A tryptophan on a helix, with a lysine and a glutamate next in sequence, marked the site on this target, a polymerase nucleotidyl transferase domain-containing protein from unclassified Thermoplasmatales. The binder was an antibody Fv, with heavy and light chains each numbered sequentially. All structures and binding effects described here were computed, and none was measured.

Target sequence: MELIVKRAIRRKWVFENLQDHLRNIKAVALKLDESAKVFIFGSVAKSGYLLSSDIDILIVTDIAPEVVISSLWKEGFSDPFEFHVRNKQFAELYRKEYGLTEV

Starting design: VH: EVQLQQSGAEIVRSGASVKLSCAASGFDLTDYNIHWVKQRPEQGLEWIGWIRDRRSKTAYAPKFQGKATMTADTSSNTAYLQLSRLTSEDTAVYFCNGIMYEEGGIAFDYWGQGTTLTVSS VL: DVLMTQTPLSLPVSLGDQASISCRSSQSLLSSNGNTYLEWYLQKPGQSPKLLIYKVSNRFSGVPDRFSGSGSGTDFTLKISRVEAEDLGVYYCFQDSYLPATFGGGTKLEIK

In silico complex, binder last:
Amino acid sequence: MELIVKRAIRRKWVFENLQDHLRNIKAVALKLDESAKVFIFGSVAKSGYLLSSDIDILIVTDIAPEVVISSLWKEGFSDPFEFHVRNKQFAELYRKEYGLTEV
Amino acid sequence: EVQLQQSGAEIVRSGASVKLSCAASGFDLTDYNIHWVKQRPEQGLEWIGWIRDRRSKTAYAPKFQGKATMTADTSSNTAYLQLSRLTSEDTAVYFCNGIMYEEGGIAFDYWGQGTTLTVSS
Amino acid sequence: DVLMTQTPLSLPVSLGDQASISCRSSQSLLSSNGNTYLEWYLQKPGQSPKLLIYKVSNRFSGVPDRFSGSGSGTDFTLKISRVEAEDLGVYYCFQDSYLPATFGGGTKLEIK
């Protein structure tokens, strides 16, 4: 019960401060790969989200996904973020299927 | 009370498989990175890998690729470690460790009590 | 794989002594994101490991201030300013800057 309330409070804080969080996520990605590109997509990007929604982030880089994702998690970027790490070729599939907004 | 409760001791024959469990209570497993750690006497601690239940993201140490399979079940709030093709080298205590990060640090760090696995010939 | 070498293997002390444990890595633990993910754990007899220090020098919540971590690059130190009976056990350094994450071999802190 208390942990469910703590999760909801954290999610609300992240959503209310989303632009700050996105800027910091991009900063971590750029330290790993200065040519990385970061996008937001999905329901949050379309402004049709709920507090239960994931925040879908696409990171375009040749750095191994597990390295990028674990670095982001270790810096505190976890729930509600969902990270997708792809090289340029696979990232084009995301552009064709989703509306991408660059961070 | 927050805890990770691991399954009881196992004695398993060489060549078989075993599935060890790590049940979380007092917190939602999906909010944590779950690490698995092997401890043999005389050889200390050895990192097996981590799993994050959301979309089953994993990373494994190369030594455990093909040997270990980590899974999680959100309905039972339980993480699992499956070990295949058991040999005497797999005799050890296995710990699960749940970590929740926060900005710049570690918010929570919980360890299960360990499960002793004995592989018999 | 990053090899983590701890010295000494055994460290006998009297209660109240300062203790110092060294951990050296086979390569710099400064990751490409600029952080050094070096942690220290204590495992008391019959217990699970417990986190003491993360990111080289940050004490985890509830860890007494007699514990301090320092170092950079390949050379790291855990210090205990005044050893108490509850501090006895095996200390491990751990790196998570590079996959696979790796532990040091352990240092047993014990009474003379």

In the starting model, target Trp73 lay against the heavy chain, while its neighbours Lys74 and Glu75 made polar contacts with the light chain. The first heavy loop reached target Leu3 and Arg7. Each trial mutated the best design so far, called the template, and was compared with it.

Trial 1 changed heavy Asn33 to Asp and heavy Tyr101 to Ile, a pair predicted to be highly detrimental to binding. Both original residues had rested against target Trp73, and the tyrosine also against Lys74. The variant could not be placed reliably. A charge beside the indole or the loss of an aromatic face may have been responsible, but the two were not separated.

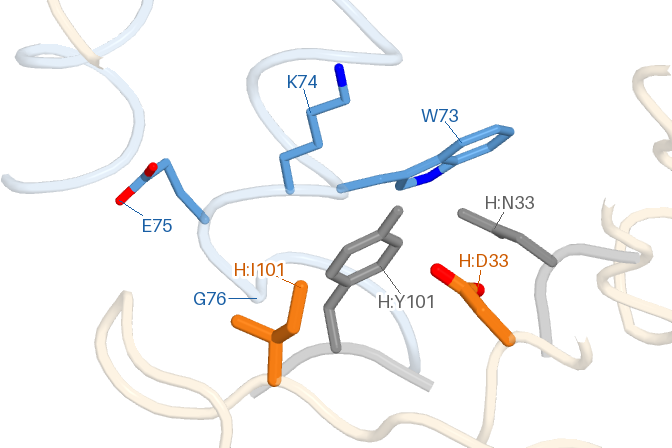
Heavy Tyr101 to Ile and Asn33 to Asp, with old side chains gray, new ones orange, and target Trp73, Lys74, Glu75 and Gly76 blue. Throughout, dashed lines are the polar contacts of just the one model drawn; the text counts only contacts that most of the models share.

Trial 2 combined light Tyr37 to Arg with light Leu99 to Pro, and the predicted interaction suffered greatly. The tyrosine had lain along target Lys74 and hydrogen-bonded to Glu75, while the leucine had touched target Glu66. No dependable arrangement emerged for the variant. Arginine may have been repelled by the lysine, or proline may have distorted its loop.

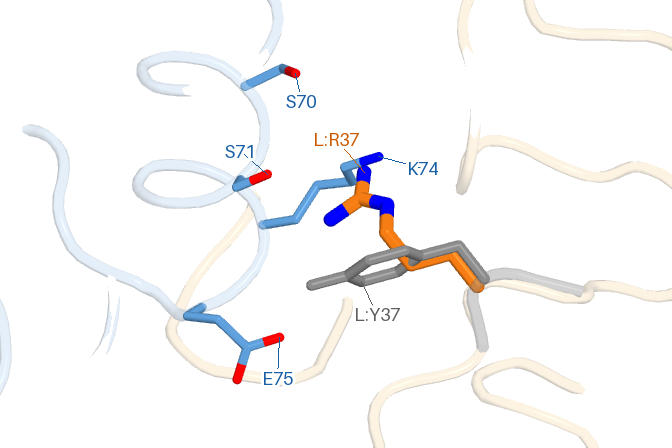
Light Tyr37 to Arg, laid onto the earlier design's pose, with target Ser70, Ser71, Lys74 and Glu75.

With heavy Arg54 to Gly, light Asn33 to Asp and light Tyr37 to Glu, the variant of trial 3 was predicted to bind less tightly than the template. Heavy Arg54 had occupied mixed surroundings, bridging to target Asp54 and Asp79 but lying near Arg7 and Arg11. Light Asn33 had touched target Leu32. The new contacts were uncertain, although adding acids near target Glu75 while removing its tyrosine partner plausibly carried a cost.

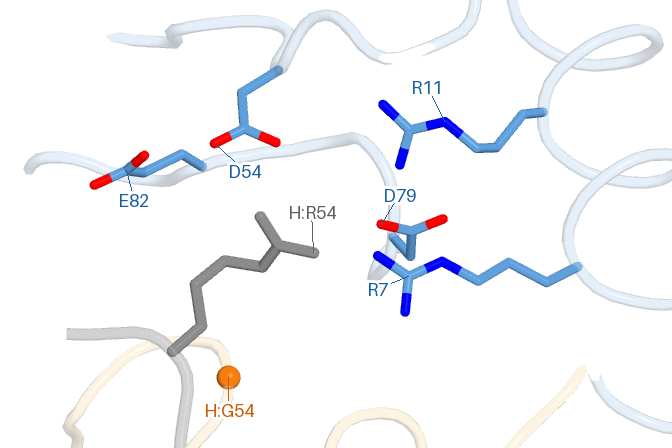
Heavy Arg54 to Gly, with target Arg7, Arg11, Asp54, Asp79 and Glu82.

In trial 4, grafting heavy Arg52 to Trp onto the template loosened its predicted grip. The arginine had leaned on target Trp73, as flat, cationic groups often do on aromatic rings. A second indole might have offered similar packing, but the variant's placement was too doubtful to show why it fared worse.

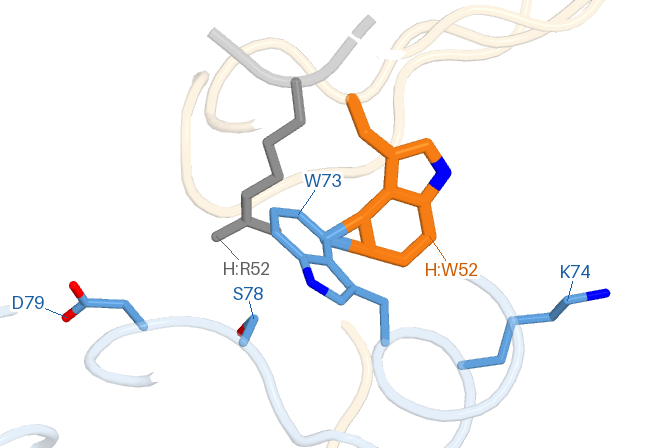
Heavy Arg52 to Trp, with target Trp73, Lys74, Ser78 and Asp79.

Trial 5, light Asp96 to Arg, was computed to be strongly affinity-reducing. The aspartate had held target Lys74 through a salt bridge, packing and a backbone hydrogen bond. The variant had no trustworthy binding geometry. Since this mutation stood alone, the simplest inference was that it had turned an important attraction into a repulsion.

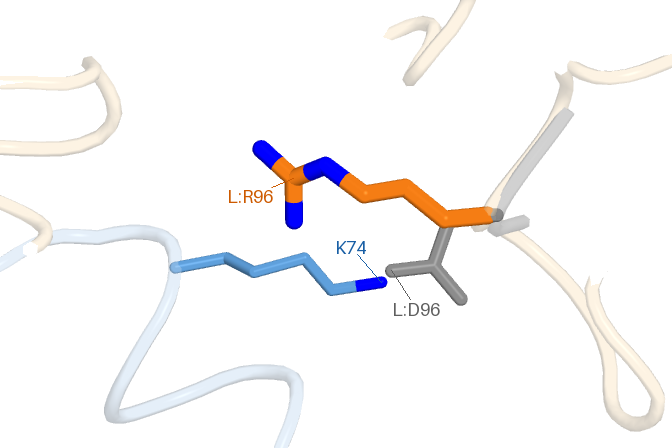
Light Asp96 to Arg, laid onto the earlier design's pose, with target Lys74.

In trial 6, light Asn33 to Leu seemed, by the prediction, to favor complex formation. Where asparagine had touched only target Leu32, leucine reached Val28, Lys31, Leu32, Ser71 and Glu75. A branched hydrocarbon probably suited this partly nonpolar patch between helices better than an amide did. Elsewhere, heavy Val2 met target Leu3, heavy Lys57 left target Trp73, and light Lys55 lost its salt bridge to target Glu75. The variant replaced the starting design as the template.

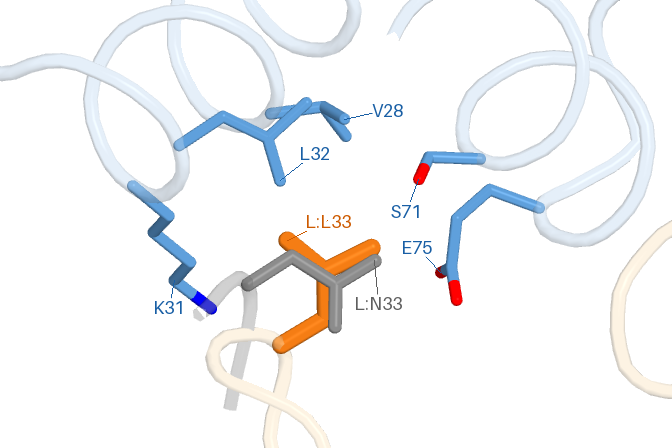
Light Asn33 to Leu, with target Val28, Lys31, Leu32, Ser71 and Glu75.

Trial 7 paired heavy Arg52 to Trp with heavy Ala107 to Tyr, and the combination was predicted to benefit binding. The tryptophan lay against target Ile69, whereas arginine had met Trp73. The tyrosine reached target Lys6, where alanine had made no lasting contact. Heavy Glu102 also gained a salt bridge to that lysine, while heavy Trp50 left target Trp73 and heavy Phe108 left target Leu3.

Both mutations were carried forward. The same tryptophan had been unfavorable alone, which hinted at a contribution from the tyrosine. However, the template had since acquired light Leu33, so the credit could not be assigned.

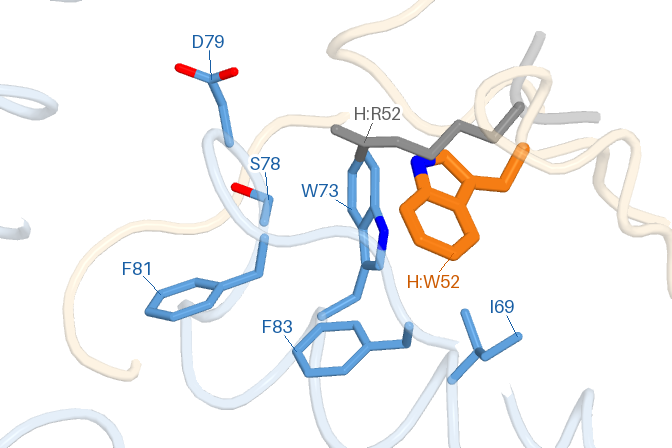
Heavy Arg52 to Trp, with target Ile69, Trp73, Ser78, Asp79, Phe81 and Phe83.

Trial 8 changed heavy Phe27 to Tyr, heavy Asp31 to Val and heavy Tyr101 to Trp, and the modelled interaction benefited. The new tyrosine settled against target Leu3, which phenylalanine had only grazed. Aspartate had bridged to target Arg7 but sat near the like charge of Asp79, whereas valine packed against both. The tryptophan kept the contacts with target Trp73 and Lys74, using a broader ring.

Heavy Trp50 also shifted from target Ser70 to Ile69 and Trp73, and heavy Phe108 returned to target Leu3. Fuller packing and relief of repulsion were plausible explanations, though no mutation was isolated. All three entered the template.

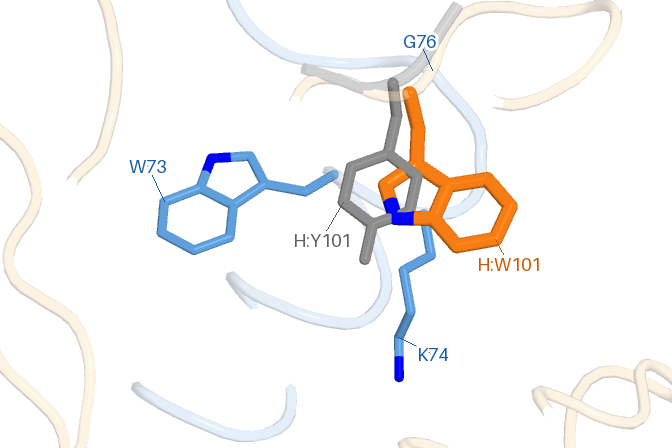
Heavy Tyr101 to Trp, with target Trp73, Lys74 and Gly76.

Trial 9 introduced heavy Gly26 to Pro, heavy Asp53 to Tyr and heavy Ser56 to Phe, giving a complex predicted to be far less tight. The glycine had brushed target Leu3, and none of the replacements made steady contact. Heavy Tyr27 gained hydrogen bonds to the backbone of target Met1 and Leu3, while heavy Val2 lost target Leu3 and heavy Val31 lost target Asp79. These shifts did not readily explain so large a decline, and loop strain remained a conjecture.

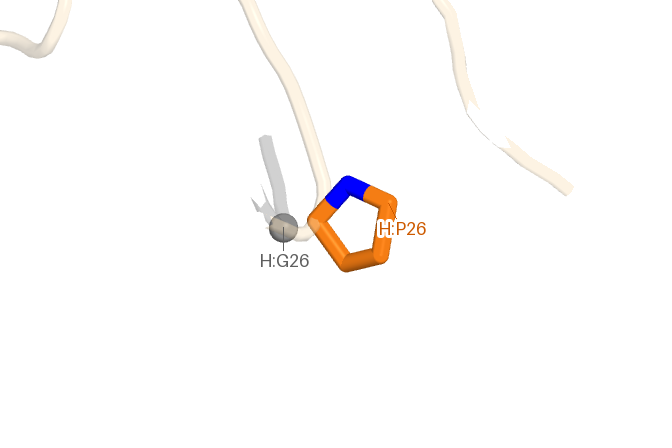
Heavy Gly26 to Pro, with no target residue close enough to be drawn.

In trial 10, heavy Tyr110 to Thr loosened the template's computed grip. The tyrosine had only skimmed target Leu3, and threonine made no steady contact. Heavy Val2 also lost that leucine, suggesting that the ring had helped to position its neighbours.

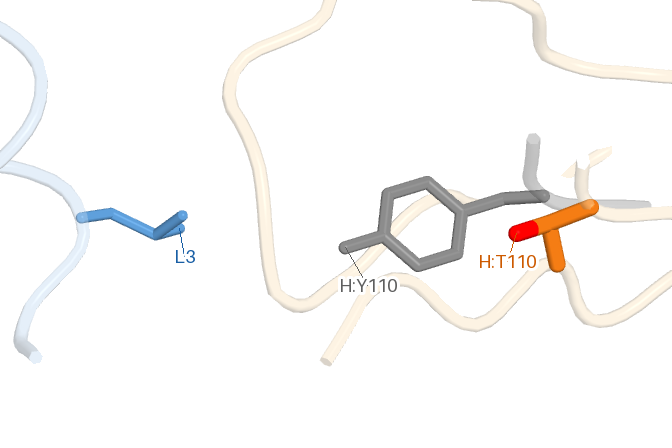
Heavy Tyr110 to Thr, with target Leu3.

Trial 11, heavy Glu103 to Asp, was predicted to be roughly affinity-neutral. The shorter acid kept the charge but gave up packing against target Trp13, and heavy Trp50 slipped from target Trp73. Neither contact appeared decisive here, and the template retained its glutamate.

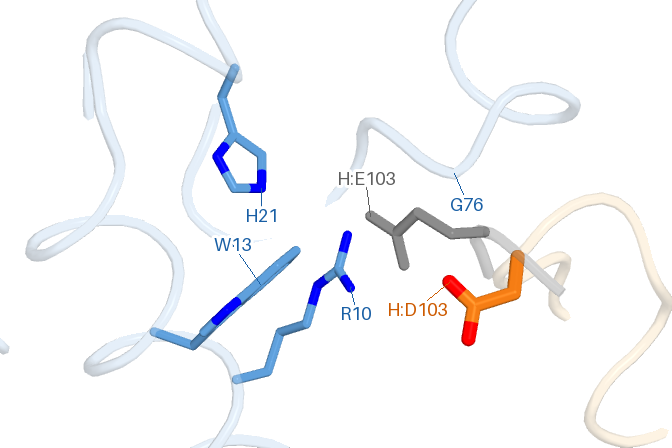
Heavy Glu103 to Asp, with target Arg10, Trp13, His21 and Gly76.

In trial 12, heavy Asp28 to Leu with heavy Tyr107 to Asp was predicted to disfavor complex formation strongly. Position 28 traded a salt bridge with target Arg7 for packing against Leu3. Position 107 made the opposite exchange, replacing packing against target Lys6 with a salt bridge. That lysine already had a partner in heavy Glu102, so another acid may have added little. Either mutation could have caused the decline.

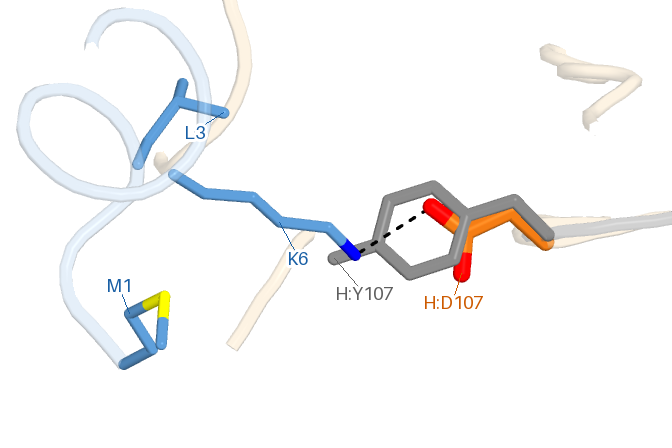
Heavy Tyr107 to Asp, with target Met1, Leu3 and Lys6.

Trial 13 joined heavy Tyr110 to Ile with light Tyr37 to Glu, which the computation rated very detrimental to binding. The variant's position on the target was unresolved. It lacked both the ring near target Leu3 and the ring that had met target Lys74 and Glu75. A glutamate might attract the lysine, but it would ordinarily repel Glu75 and could not donate the tyrosine's hydrogen bond.

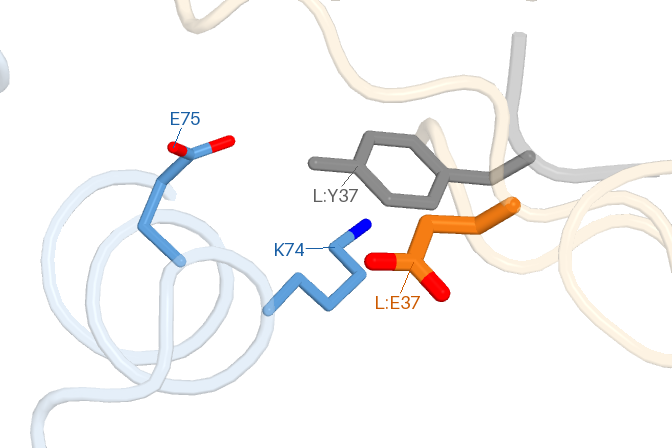
Light Tyr37 to Glu, laid onto the earlier design's pose, with target Lys74 and Glu75.

Trial 14 changed light Ser97 to Asn, and the predicted interaction suffered. Serine had made glancing contact with target Lys74, while asparagine held no steady contact. Heavy Trp50 lost target Ile69, and light Leu33 lost target Ser71. The larger side chain may have disturbed the fit beside light Asp96, although the evidence was indirect.

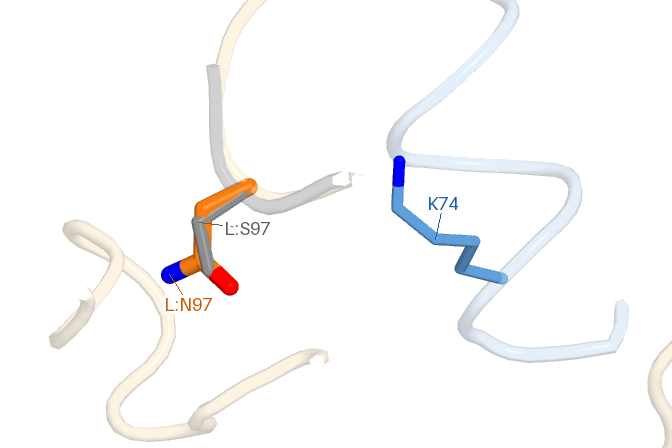
Light Ser97 to Asn, with target Lys74.

With heavy Asp53 to Glu, heavy Ser56 to Val and light Tyr37 to Leu, the variant of trial 15 was expected to bind far less tightly than the template. Neither heavy residue had steadily touched the target, and the new complex could not be modelled with confidence. Leucine lacked the hydroxyl needed to bond with target Glu75, a plausible cost, though changes within the heavy loop could also have mattered.

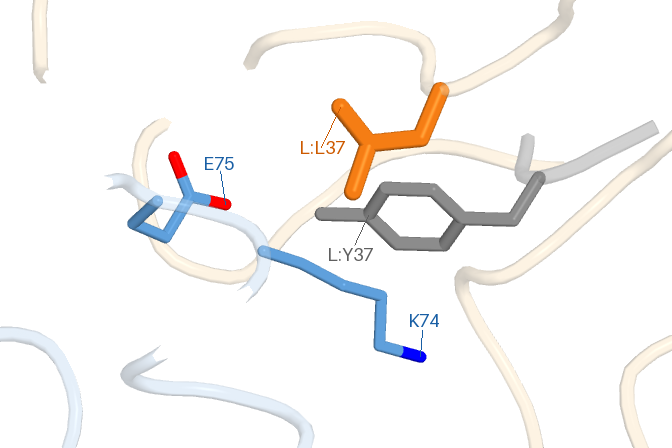
Light Tyr37 to Leu, with target Lys74 and Glu75.

In trial 16, grafting heavy Trp52 to Arg, heavy Tyr107 to Lys and light Leu99 to Ile onto the template greatly loosened its predicted grip. The tryptophan had by then covered target Ile69 and Trp73. Arginine kept Trp73, touched Ser78 and hydrogen-bonded to the Phe77 backbone, but left Ile69. The new lysine lost contact with target Lys6, perhaps through repulsion, and isoleucine kept target Glu66 but lost Val67. Heavy Val2 and Phe108 also left target Leu3, and heavy Trp50 left target Trp73. The added polar contacts apparently did not repay the lost packing.

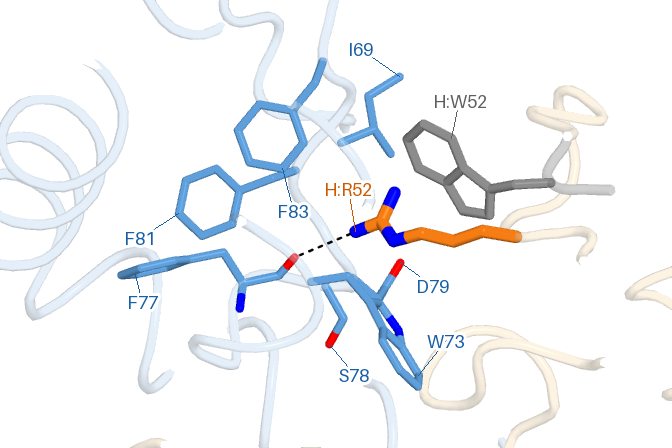
Heavy Trp52 to Arg, with target Ile69, Trp73, Phe77, Ser78, Asp79, Phe81 and Phe83.

Trial 17, heavy Tyr32 to Ala, was computed to reduce affinity sharply. The tyrosine had rested against target Leu3, whereas alanine merely brushed Trp73. Heavy Trp50 moved from target Trp73 to Ser70. As the only mutation, this truncation suggested that the ring both covered the leucine and supported the surrounding fit.

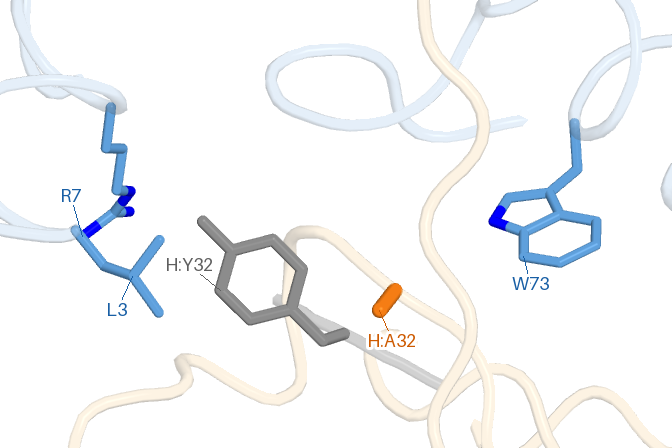
Heavy Tyr32 to Ala, with target Leu3, Arg7 and Trp73.

The best design overall was the template from trial 8, carrying light Leu33 and heavy Tyr27, Val31, Trp52, Trp101 and Tyr107. It was predicted to bind far better than the starting design, with moderate confidence in the modelled interface.

Final design: VH: EVQLQQSGAEIVRSGASVKLSCAASGYDLTVYNIHWVKQRPEQGLEWIGWIWDRRSKTAYAPKFQGKATMTADTSSNTAYLQLSRLTSEDTAVYFCNGIMWEEGGIYFDYWGQGTTLTVSS VL: DVLMTQTPLSLPVSLGDQASISCRSSQSLLSSLGNTYLEWYLQKPGQSPKLLIYKVSNRFSGVPDRFSGSGSGTDFTLKISRVEAEDLGVYYCFQDSYLPATFGGGTKLEIK

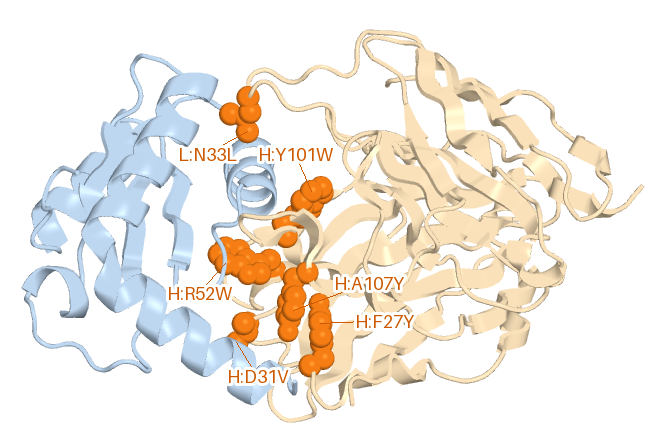
The whole final complex, with the target pale blue, the binder pale orange, and side chains that differ from the start as orange spheres.

The predictions favored aromatic packing around target Ile69 and Trp73, supplied by heavy Trp50, Trp52 and Trp101, although the latter two improved the design only alongside other mutations. At target Lys74 and Glu75 they favored an acid at light 96 and, apparently, tyrosine at light 37. Every variant lacking that tyrosine fared worse, though none changed it alone. The clearest individual gain came from leucine at light 33, facing target Val28 and Leu32.

Around target Leu3, the predictions favored keeping the tyrosines at heavy 32 and 110. With less direct support, they favored tyrosines at heavy 27 and 107, an acid at heavy 28 for target Arg7, and an uncharged side chain at heavy 31 beside target Asp79. They argued against a positive charge facing target Lys74, against trimming the rings near target Leu3, and against enlarging light Ser97 to asparagine. A new salt bridge or hydrogen bond gave no assurance of better predicted binding when established packing was lost along with it.